# Mutating a nanobody against GTP cyclohydrolase

A loop phenylalanine, lying beside the open edge of a beta strand, marked the binding site on this GTP cyclohydrolase from Secundilactobacillus kimchicus. The binder was a 125-residue nanobody. All structures and binding outcomes here came from computation rather than measurement.

Target sequence: MVNSLPGEMIDQVWFIIDNDLQGVFPLAKTLTFKLVNDNNRVRYNYYENESLVASFDTPFPYSSEIPEDVWAYDDGESQLILLPAESMQ

Starting nanobody: QVQLQESGGGLVQAGGSLRLSCAASGHTSSILVMGWFRQAPGKEREFVGAIYTASGKTSYADSVKDRFTISRDNAKNTVYLEMNNLKPEDTAVYYCAANEVVRFSSDPERYFDYWGQGTQVTVSS

Computed backbone of the complex, before any changes:
């Protein structure tokens, strides 16, 4: 079964980038997030050079079916969400 | 480890100005955000403002936006709070805070793991 990220969780990735990260960090084309369990809610952890630099609490219920690794790619022409665990299949 | 020490508090007349300092020591190169909170007697601690070390961007609570300014001296790992046109309701203990991760939460105090001991500011009418 292919693991997928619910649309509202995808929307949250772009909301974080556009409203919380812009102007705070110099943003690369590929941004790395990990979605982790925090008290049965999803927390988004944003990494730069394998260091955790920002975290975002959400009300989203955590599930073990949620892919942990989420990458956002934006080169000014295309915006993509990549799930590395799916690409390894 | 990060250690924070506030200074510059005191007694000032309404309409006056005061500049607070917060010196950071320890693993200061890892600090990504520094900020100010305040707590008046009988009230909850409230956010005053913050500065992000990578960009220099600042953010302020609405109640102080036009009167307070945060700045940073990168060479000394020191953050300042310049307070102008002070009012009696600005009377509080002012706390410096810092963090090695920028946190976004519904509780502003969860933004920061490191805290100073506070400095008293008293504004007389």
């Amino acid at each position: 079964m292919v693991n997928s990220l619910p649309g509202e969780m995808i929307d949250q990735v772009w909301f974080i980038i556009d409203n919380d990260l812009q102007g705070v960090f110099p943003l690369a084309k590929t941004l790395t997030f990990k979605l982790v369990n925090d008290n049965n809610r999803v927390r988004y952890n944003y990494y730069e050079n394998e260091s955790l630099v920002a975290s975002f609490d959400t009300p989203f219920p955590y599930s073990s079916e949620i892919p942990e690794d989420v990458w956002a790619y934006d080169d000014g022409e295309s915006q993509l969400i990549l799930l590395p665990a799916e690409s390894m299949q | 480890q990060v250690q924070l020490q506030e200074s510059g508090g005191g007694l000032v007349q309404a309409g006056g100005s005061l500049r607070l300092s917060c010196a950071a020591s320890g693993h200061t190169s890892s600090i990504l955000v520094m900020g100010w909170f305040r707590q008046a007697p009988g009230k909850e601690r409230e956010f005053v403002g913050a500065i992000y070390t990578a960009s220099g961007k600042t953010s302020y609570a609405d109640s102080v936006k036009d009167r307070f300014t945060i700045s940073r001296d990168n060479a000394k790992n020191t953050v300042y709070l310049e307070m102008n046109n002070l009012k009696p309701e600005d009377t509080a203990v002012y706390y410096c805070a810092a963090n090695e991760v920028v946190r976004f939460s519904s509780d502003p105090e969860r933004y920061f793991d490191y805290w100073g001991q506070g400095t008293q500011v008293t504004v007389s009418s």

Numbering ran sequentially along each chain, with no antibody scheme. In the starting model, CDR3 lay along the target like an extra strand, Val102 and Phe104 making backbone hydrogen bonds to target Val53, Ser55 and Asp57. CDR2 met the target loop at Gly23 and Val24, and CDR1 rested on target Val53. Each round began from the working design, the best one so far.

## Round 1: Val102 to Ala, Phe104 to Leu

Besides pairing with the strand, binder Val102 lay against target Phe25 and Ala54, and Phe104 against target Asp20 and Phe56. The double mutant was predicted to bind far less avidly than the working design and was dropped. No reliable pose emerged. Shrinking both side chains may have removed packing that supported the strand pairing.

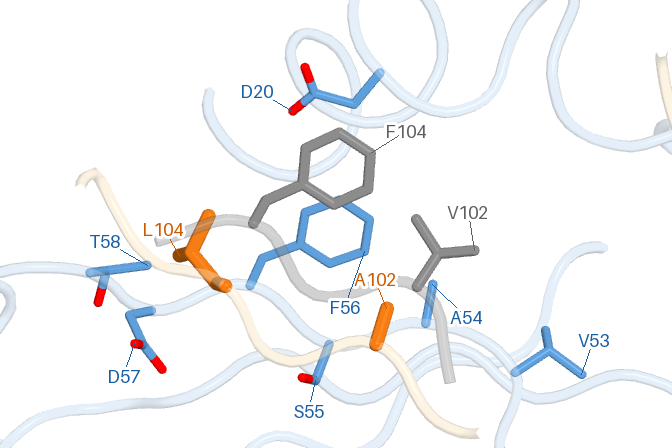
Phe104 to Leu and Val102 to Ala overlaid on the earlier pose, with old side chains gray, new ones orange and target residues, including Asp20, Ala54 and Phe56, blue. Dashes in these pictures mark polar contacts in a single prediction; only those that persist from model to model count as bonds in the text.

## Round 2: Glu100 to Trp, Val102 to Gly, Arg103 to Gln, Ser105 to Tyr

Around Val102 in CDR3, Glu100 grazed target Leu52, Arg103 grazed target Ser55, and Ser105 hydrogen-bonded to target Asp57. A quick computational pass suggested that these mutations hurt binding badly. The variant could not be placed with confidence. Glycine at 102 could have made the paired segment too flexible, though any of the four might have contributed.

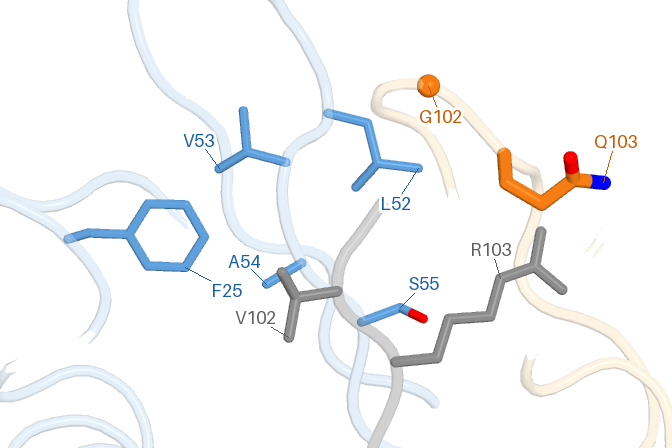
Val102 to Gly and Arg103 to Gln overlaid on the earlier pose, near target Phe25, Val53 and Ser55.

## Round 3: Val101 to Ala, Phe104 to Leu

Binder Val101 covered target Leu52, Val53 and Ala54, while Phe104 met target Asp20 and Phe56. Put simply, the pair was expected to make the binder stick much less tightly. The model found no convincing complex. Leu104 was shared with round 1, which made it a suspect, but it was never tested alone.

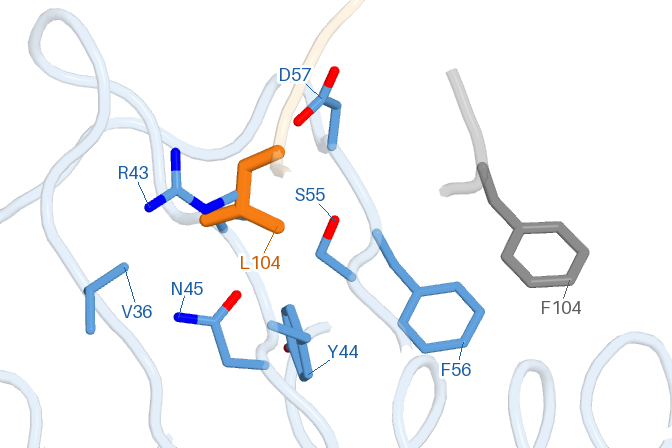
Phe104 to Leu overlaid on the earlier pose, near target Ser55, Phe56 and Asp57.

## Round 4: Ser55 to Thr, Ser105 to Gly

In CDR2, binder Ser55 hydrogen-bonded to the backbone of target Gly23 and touched Val24. In CDR3, Ser105 bonded to target Asp57. Looking at this pair, the computed binding verdict was strongly favorable, and both mutations were carried forward.

Thr55 bonded to the backbones of target Gly23 and Val24 and nestled against both, as well as Phe25. Binder Lys57 also gained contact with target Gly23, while Gly105 only brushed target Asp57. Threonine keeps serine's hydroxyl and adds a methyl group, which plausibly suited a loop offering both backbone polarity and nonpolar side chains. Its contribution could not be separated from the glycine's.

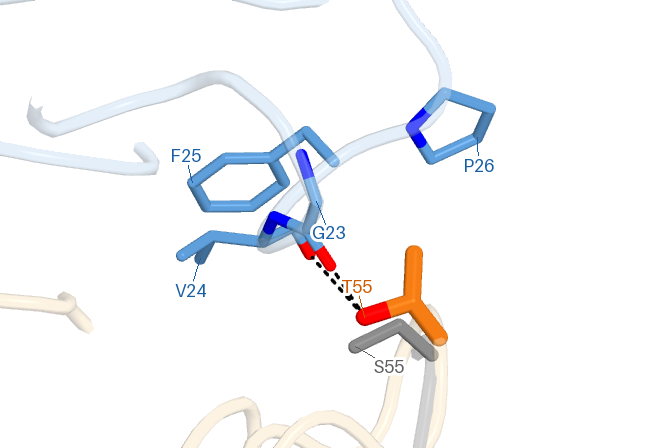
Ser55 to Thr beside target Gly23, Val24, Phe25 and Pro26.

## Round 5: Thr55 to Lys, Glu100 to Ile, Val102 to Tyr

Binder Thr55 held the target loop, Glu100 skimmed target Leu52, and Val102 now sat among target Val24, Phe25 and Ala54. The variant's modelled grip loosened sharply, leaving the working design unchanged. There was no dependable pose to inspect. Lysine probably could not reproduce threonine's short hydrogen bonds, and tyrosine may have been too large for the space at 102.

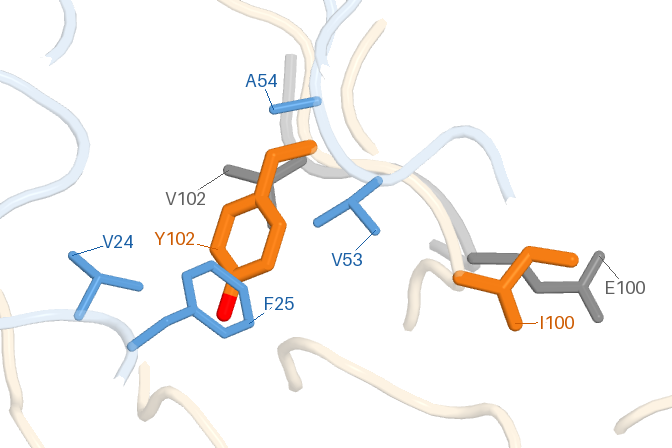
Val102 to Tyr and Glu100 to Ile with target Val24, Phe25, Val53 and Ala54.

## Round 6: Lys57 to Tyr, Phe104 to His, Tyr111 to Thr

Binder Lys57 leaned on target Gly23 and Phe104 on target Asp20 and Phe56, while Tyr111 in CDR3 had no lasting target contact. Checked in silico, the trio looked like an upgrade, and it became the working design.

Tyr57 reached target Val24 as well as Gly23. His104 kept the phenylalanine's partners and backbone bonds, and Thr111 made no steady contact. The tyrosine ring may have covered the loop better, and a polar ring at 104 may have suited a spot shared by an aspartate and a phenylalanine.

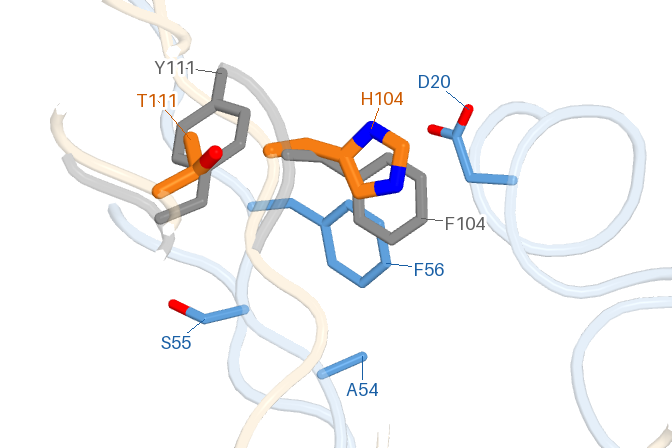
Phe104 to His and Tyr111 to Thr with target Asp20, Ser55 and Phe56.

## Round 7: Tyr52 to Thr, Tyr57 to Phe, Gly105 to Ile

Both CDR2 tyrosines rested on target Val24, with Tyr57 also reaching Gly23, and binder Gly105 brushed target Asp57. This mutant was predicted to bind far less avidly than the working design. Its placement was uncertain. Losing the ring at 52 could have uncovered target Val24, or isoleucine could have crowded the end of the paired strand.

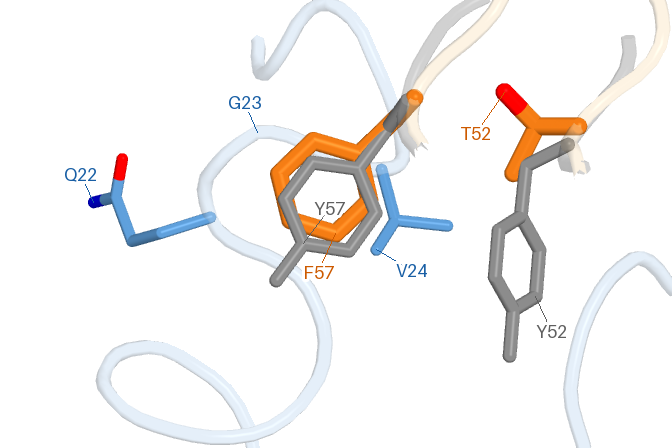
Tyr57 to Phe and Tyr52 to Thr overlaid on the earlier pose, near target Gln22, Gly23 and Val24.

## Round 8: Leu32 to Thr, Tyr52 to Phe, Thr55 to Ile, Ser106 to Gly

Leu32 in CDR1 touched target Val53, binder Tyr52 and Thr55 engaged the target loop, and Ser106 in CDR3 grazed target Asp57. On a quick pass, the set seemed to hurt predicted binding severely. No trustworthy pose came back. Isoleucine is branched like threonine but has no hydroxyl, so lost hydrogen bonding at 55 was one likely cost.

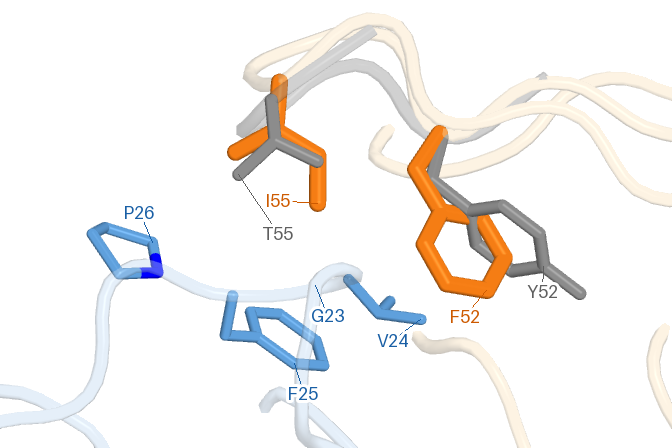
Thr55 to Ile and Tyr52 to Phe overlaid on the earlier pose, near target Gly23, Val24 and Phe25.

## Round 9: Leu32 to Arg, Met34 to Val, Ser106 to Pro, Phe112 to Tyr

Binder Leu32 sat on target Val53, and Ser106 just reached target Asp57. Neither Met34 in CDR1 nor Phe112 in CDR3 touched the target consistently. Put simply, these mutations were predicted to make the binder stick more tightly, and all four were kept.

Arg32 stayed against target Val53 and added a hydrogen bond to the backbone of target Leu52. Pro106 remained marginal, Val34 and Tyr112 made no steady contact, and Tyr57 lost touch with target Gly23. Arginine's long stem could stand in for leucine while its tip donated the new bond, and proline may have stiffened CDR3. Neither effect was isolated.

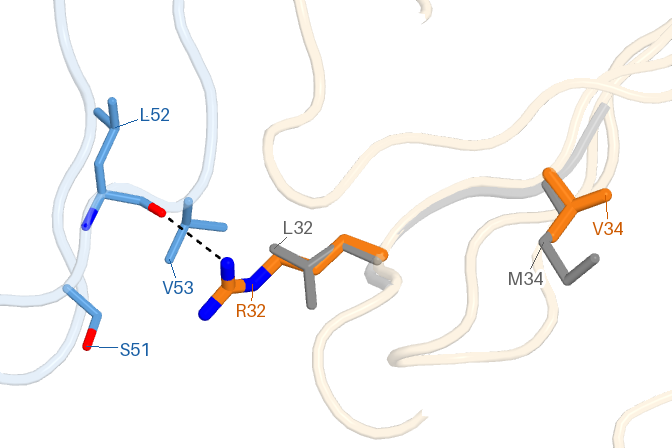
Leu32 to Arg and Met34 to Val with target Ser51, Leu52 and Val53.

## Round 10: Arg32 to Gln, Tyr52 to Trp, Val101 to Gln, Pro106 to Ala

Binder Arg32 and Val101 together covered target Leu52 through Ala54, Tyr52 met target Val24, and Pro106 skimmed target Asp57. For these mutations, the computed binding verdict was strongly unfavorable.

The nanobody took a different pose. Trp52 lay among target Leu21, Phe25, Val53, Ala54 and Phe56, and Gln101 touched target Phe56 and bonded to the Asp57 backbone. Binder Gln32 and Ala106 made only glancing contacts. The tryptophan's broad burial apparently did not make up for leaving the original arrangement.

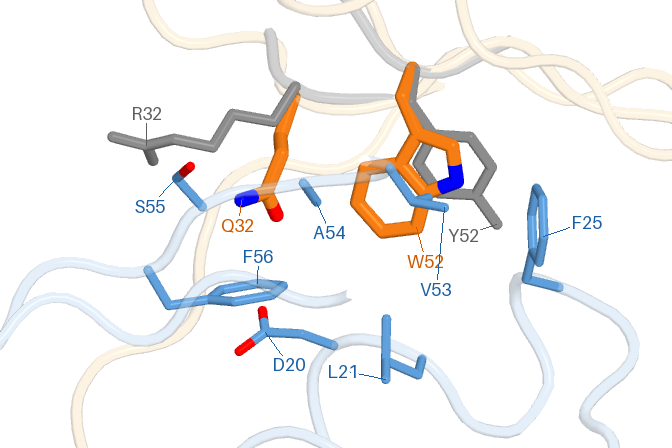
Tyr52 to Trp and Arg32 to Gln, with the old binder overlaid on the new pose near target Leu21, Phe25 and Phe56.

## Round 11: Thr55 to Ser, Val101 to Ile, Gly105 to Arg

Binder Thr55 bonded to the target loop, Val101 lay on target Leu52 and Ala54, and Gly105 brushed target Asp57. The variant's predicted grip loosened greatly, and no clear pose remained. Serine at 55 had supported a pose in the starting design, so suspicion fell more on the added bulk at 101 or 105. Placing a positive charge near target Asp57 brought no evident rescue.

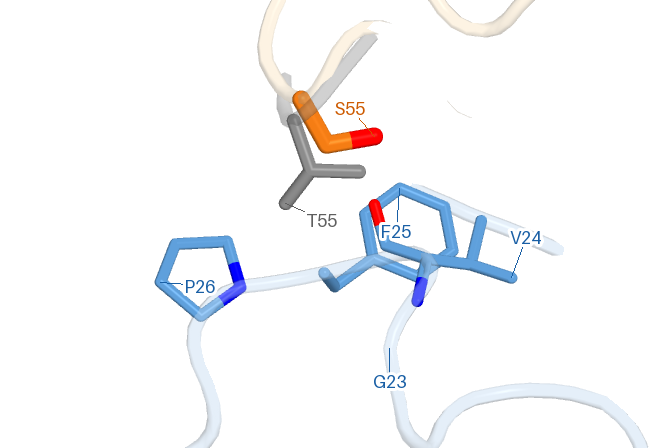
Thr55 to Ser overlaid on the earlier pose, near target Gly23, Val24 and Phe25.

## Round 12: Val102 to Ala, His104 to Phe, Pro106 to Ser

Binder Val102 contacted target Phe25 and Ala54, His104 met target Asp20 and Phe56, and Pro106 grazed target Asp57. Checked in silico, the variant looked like a downgrade and was set aside.

All three positions kept their partners, the backbone pairing survived, and binder Ala54 gained contact with target Phe25. The contacts therefore did not explain the decline. They did show that alanine at 102 was compatible with the pose, suggesting it was not solely responsible in round 1.

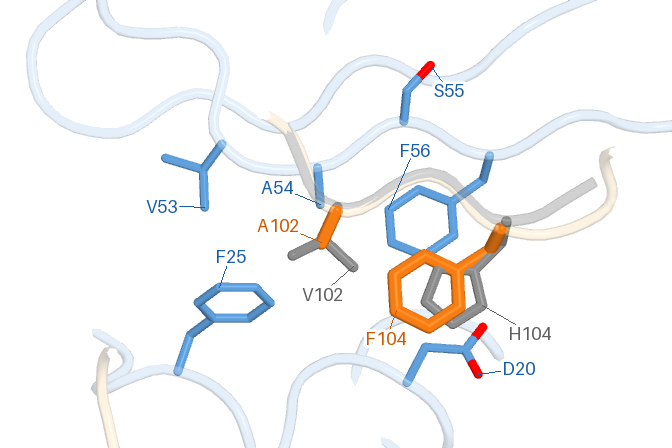
His104 to Phe and Val102 to Ala with target Asp20, Phe25, Ala54 and Phe56.

## Round 13: Thr55 to Ile, Val101 to Ala, Val102 to Leu

Binder Thr55 bonded to target Gly23 and Val24, while the two CDR3 valines together covered target Phe25, Leu52 and Ala54. The triple mutant was expected to bind far less avidly than the working design. It gave no credible complex. As in round 8, the missing hydroxyl may have mattered, and replacing both valines also removed branching that favors a strand conformation.

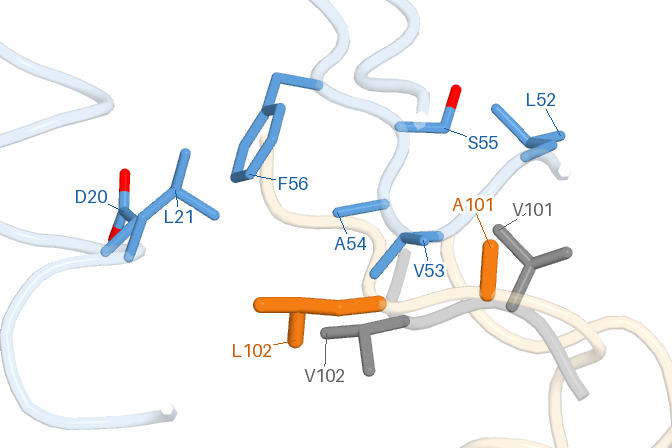
Val102 to Leu and Val101 to Ala with target Leu52, Val53 and Ala54.

## Round 14: Val101 to Ile, Val102 to Ile, Arg103 to Asp, Gly105 to Pro

Both binder valines lay along the target strand, with Arg103 lightly touching target Ser55 and Gly105 skimming target Asp57. A quick pass predicted that the set would hurt binding heavily. The pose was unresolved. Isoleucine preserved the branching but may have been too large, while aspartate reversed a charge and proline could have distorted the backbone beside His104.

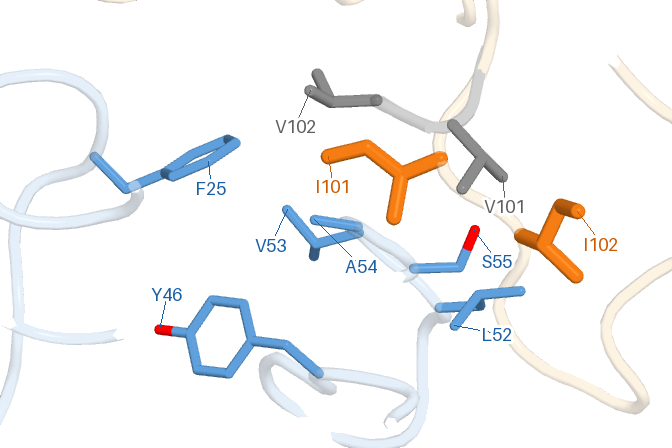
Val102 to Ile and Val101 to Ile overlaid on the earlier pose, near target Phe25, Leu52 and Ala54.

## Round 15: Val33 to Leu, Ala54 to Gly, His104 to Phe, Tyr112 to Phe

Binder Ala54 in CDR2 skimmed target Val24 through Pro26, and His104 sat against target Asp20 and Phe56. Val33 in CDR1 and Tyr112 in CDR3 had no steady target contact. Looking at these four, the predicted verdict on binding was strongly unfavorable, with no secure pose. Phenylalanine had been accommodated at both 104 and 112 before, so the mutations at 33 and 54 may have unsettled the binder's loops.

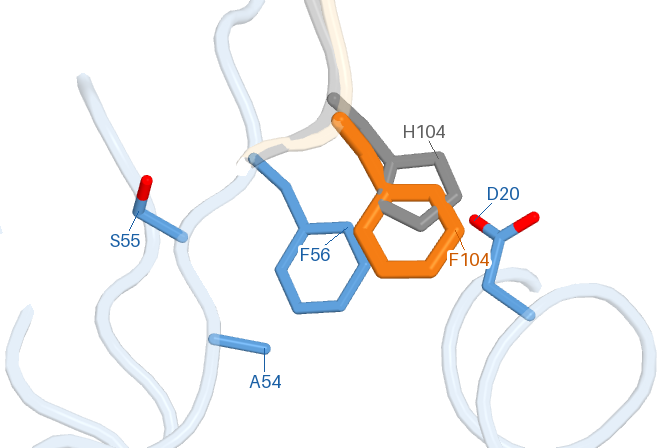
His104 to Phe with target Asp20, Ala54, Ser55 and Phe56.

## Round 16: Val102 to Thr, Pro106 to His

Binder Val102 was tucked against target Phe25 and Ala54, and Pro106 grazed target Asp57. The variant's computed grip loosened drastically, and the working design stood. No well-defined complex formed in the model. Threonine has nearly valine's shape but would put a hydroxyl in a nonpolar spot, a plausible penalty that could not be separated from the effect of His106.

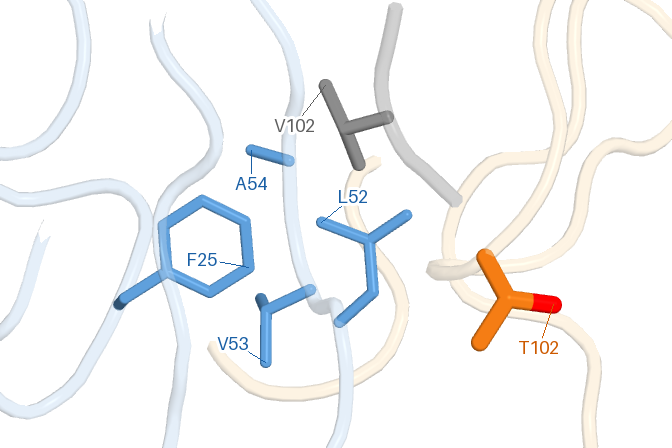
Val102 to Thr overlaid on the earlier pose, near target Phe25, Val53 and Ala54.

## The resulting design

The best design came from round 9 and was predicted to bind far better than the start, with a confidently modelled interface. It carried Ser55 to Thr and Ser105 to Gly from round 4; Lys57 to Tyr, Phe104 to His and Tyr111 to Thr from round 6; and Leu32 to Arg, Met34 to Val, Ser106 to Pro and Phe112 to Tyr from round 9.

Final sequence: QVQLQESGGGLVQAGGSLRLSCAASGHTSSIRVVGWFRQAPGKEREFVGAIYTATGYTSYADSVKDRFTISRDNAKNTVYLEMNNLKPEDTAVYYCAANEVVRHGPDPERTYDYWGQGTQVTVSS

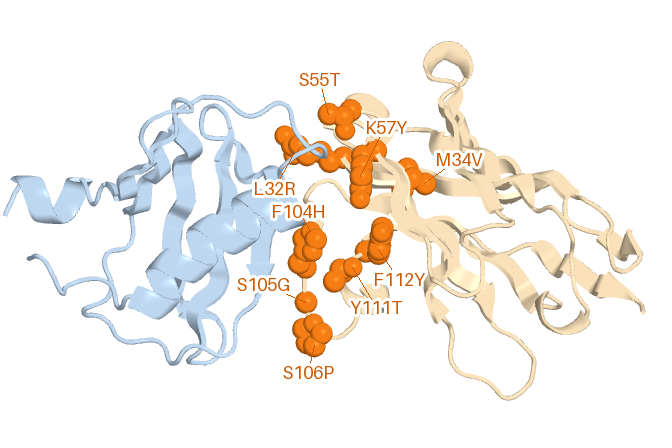
The whole final complex, with the target pale blue, the binder pale orange and side chains that differ from the start as orange spheres.

## What this target wants

The predictions favored a CDR3 that paired backbone to backbone with target Val53, Ser55 and Asp57. They preferred compact, nonpolar valines at binder positions 101 and 102, and a ring at 104 against target Asp20 and Phe56, histidine in the best design.

At the target loop, they favored a small hydroxyl-bearing side chain at binder 55, preferably threonine, with tyrosines at 52 and 57 covering target Val24. At binder 32, arginine offered both packing against target Val53 and a hydrogen bond to the target backbone.

Because mutations always came in groups, the cautions remained inferences. The predictions disfavored sets that resized either valine or made it polar, put leucine at 104, removed the hydroxyl at 55, replaced Tyr52, or placed a bulky residue or proline at 105.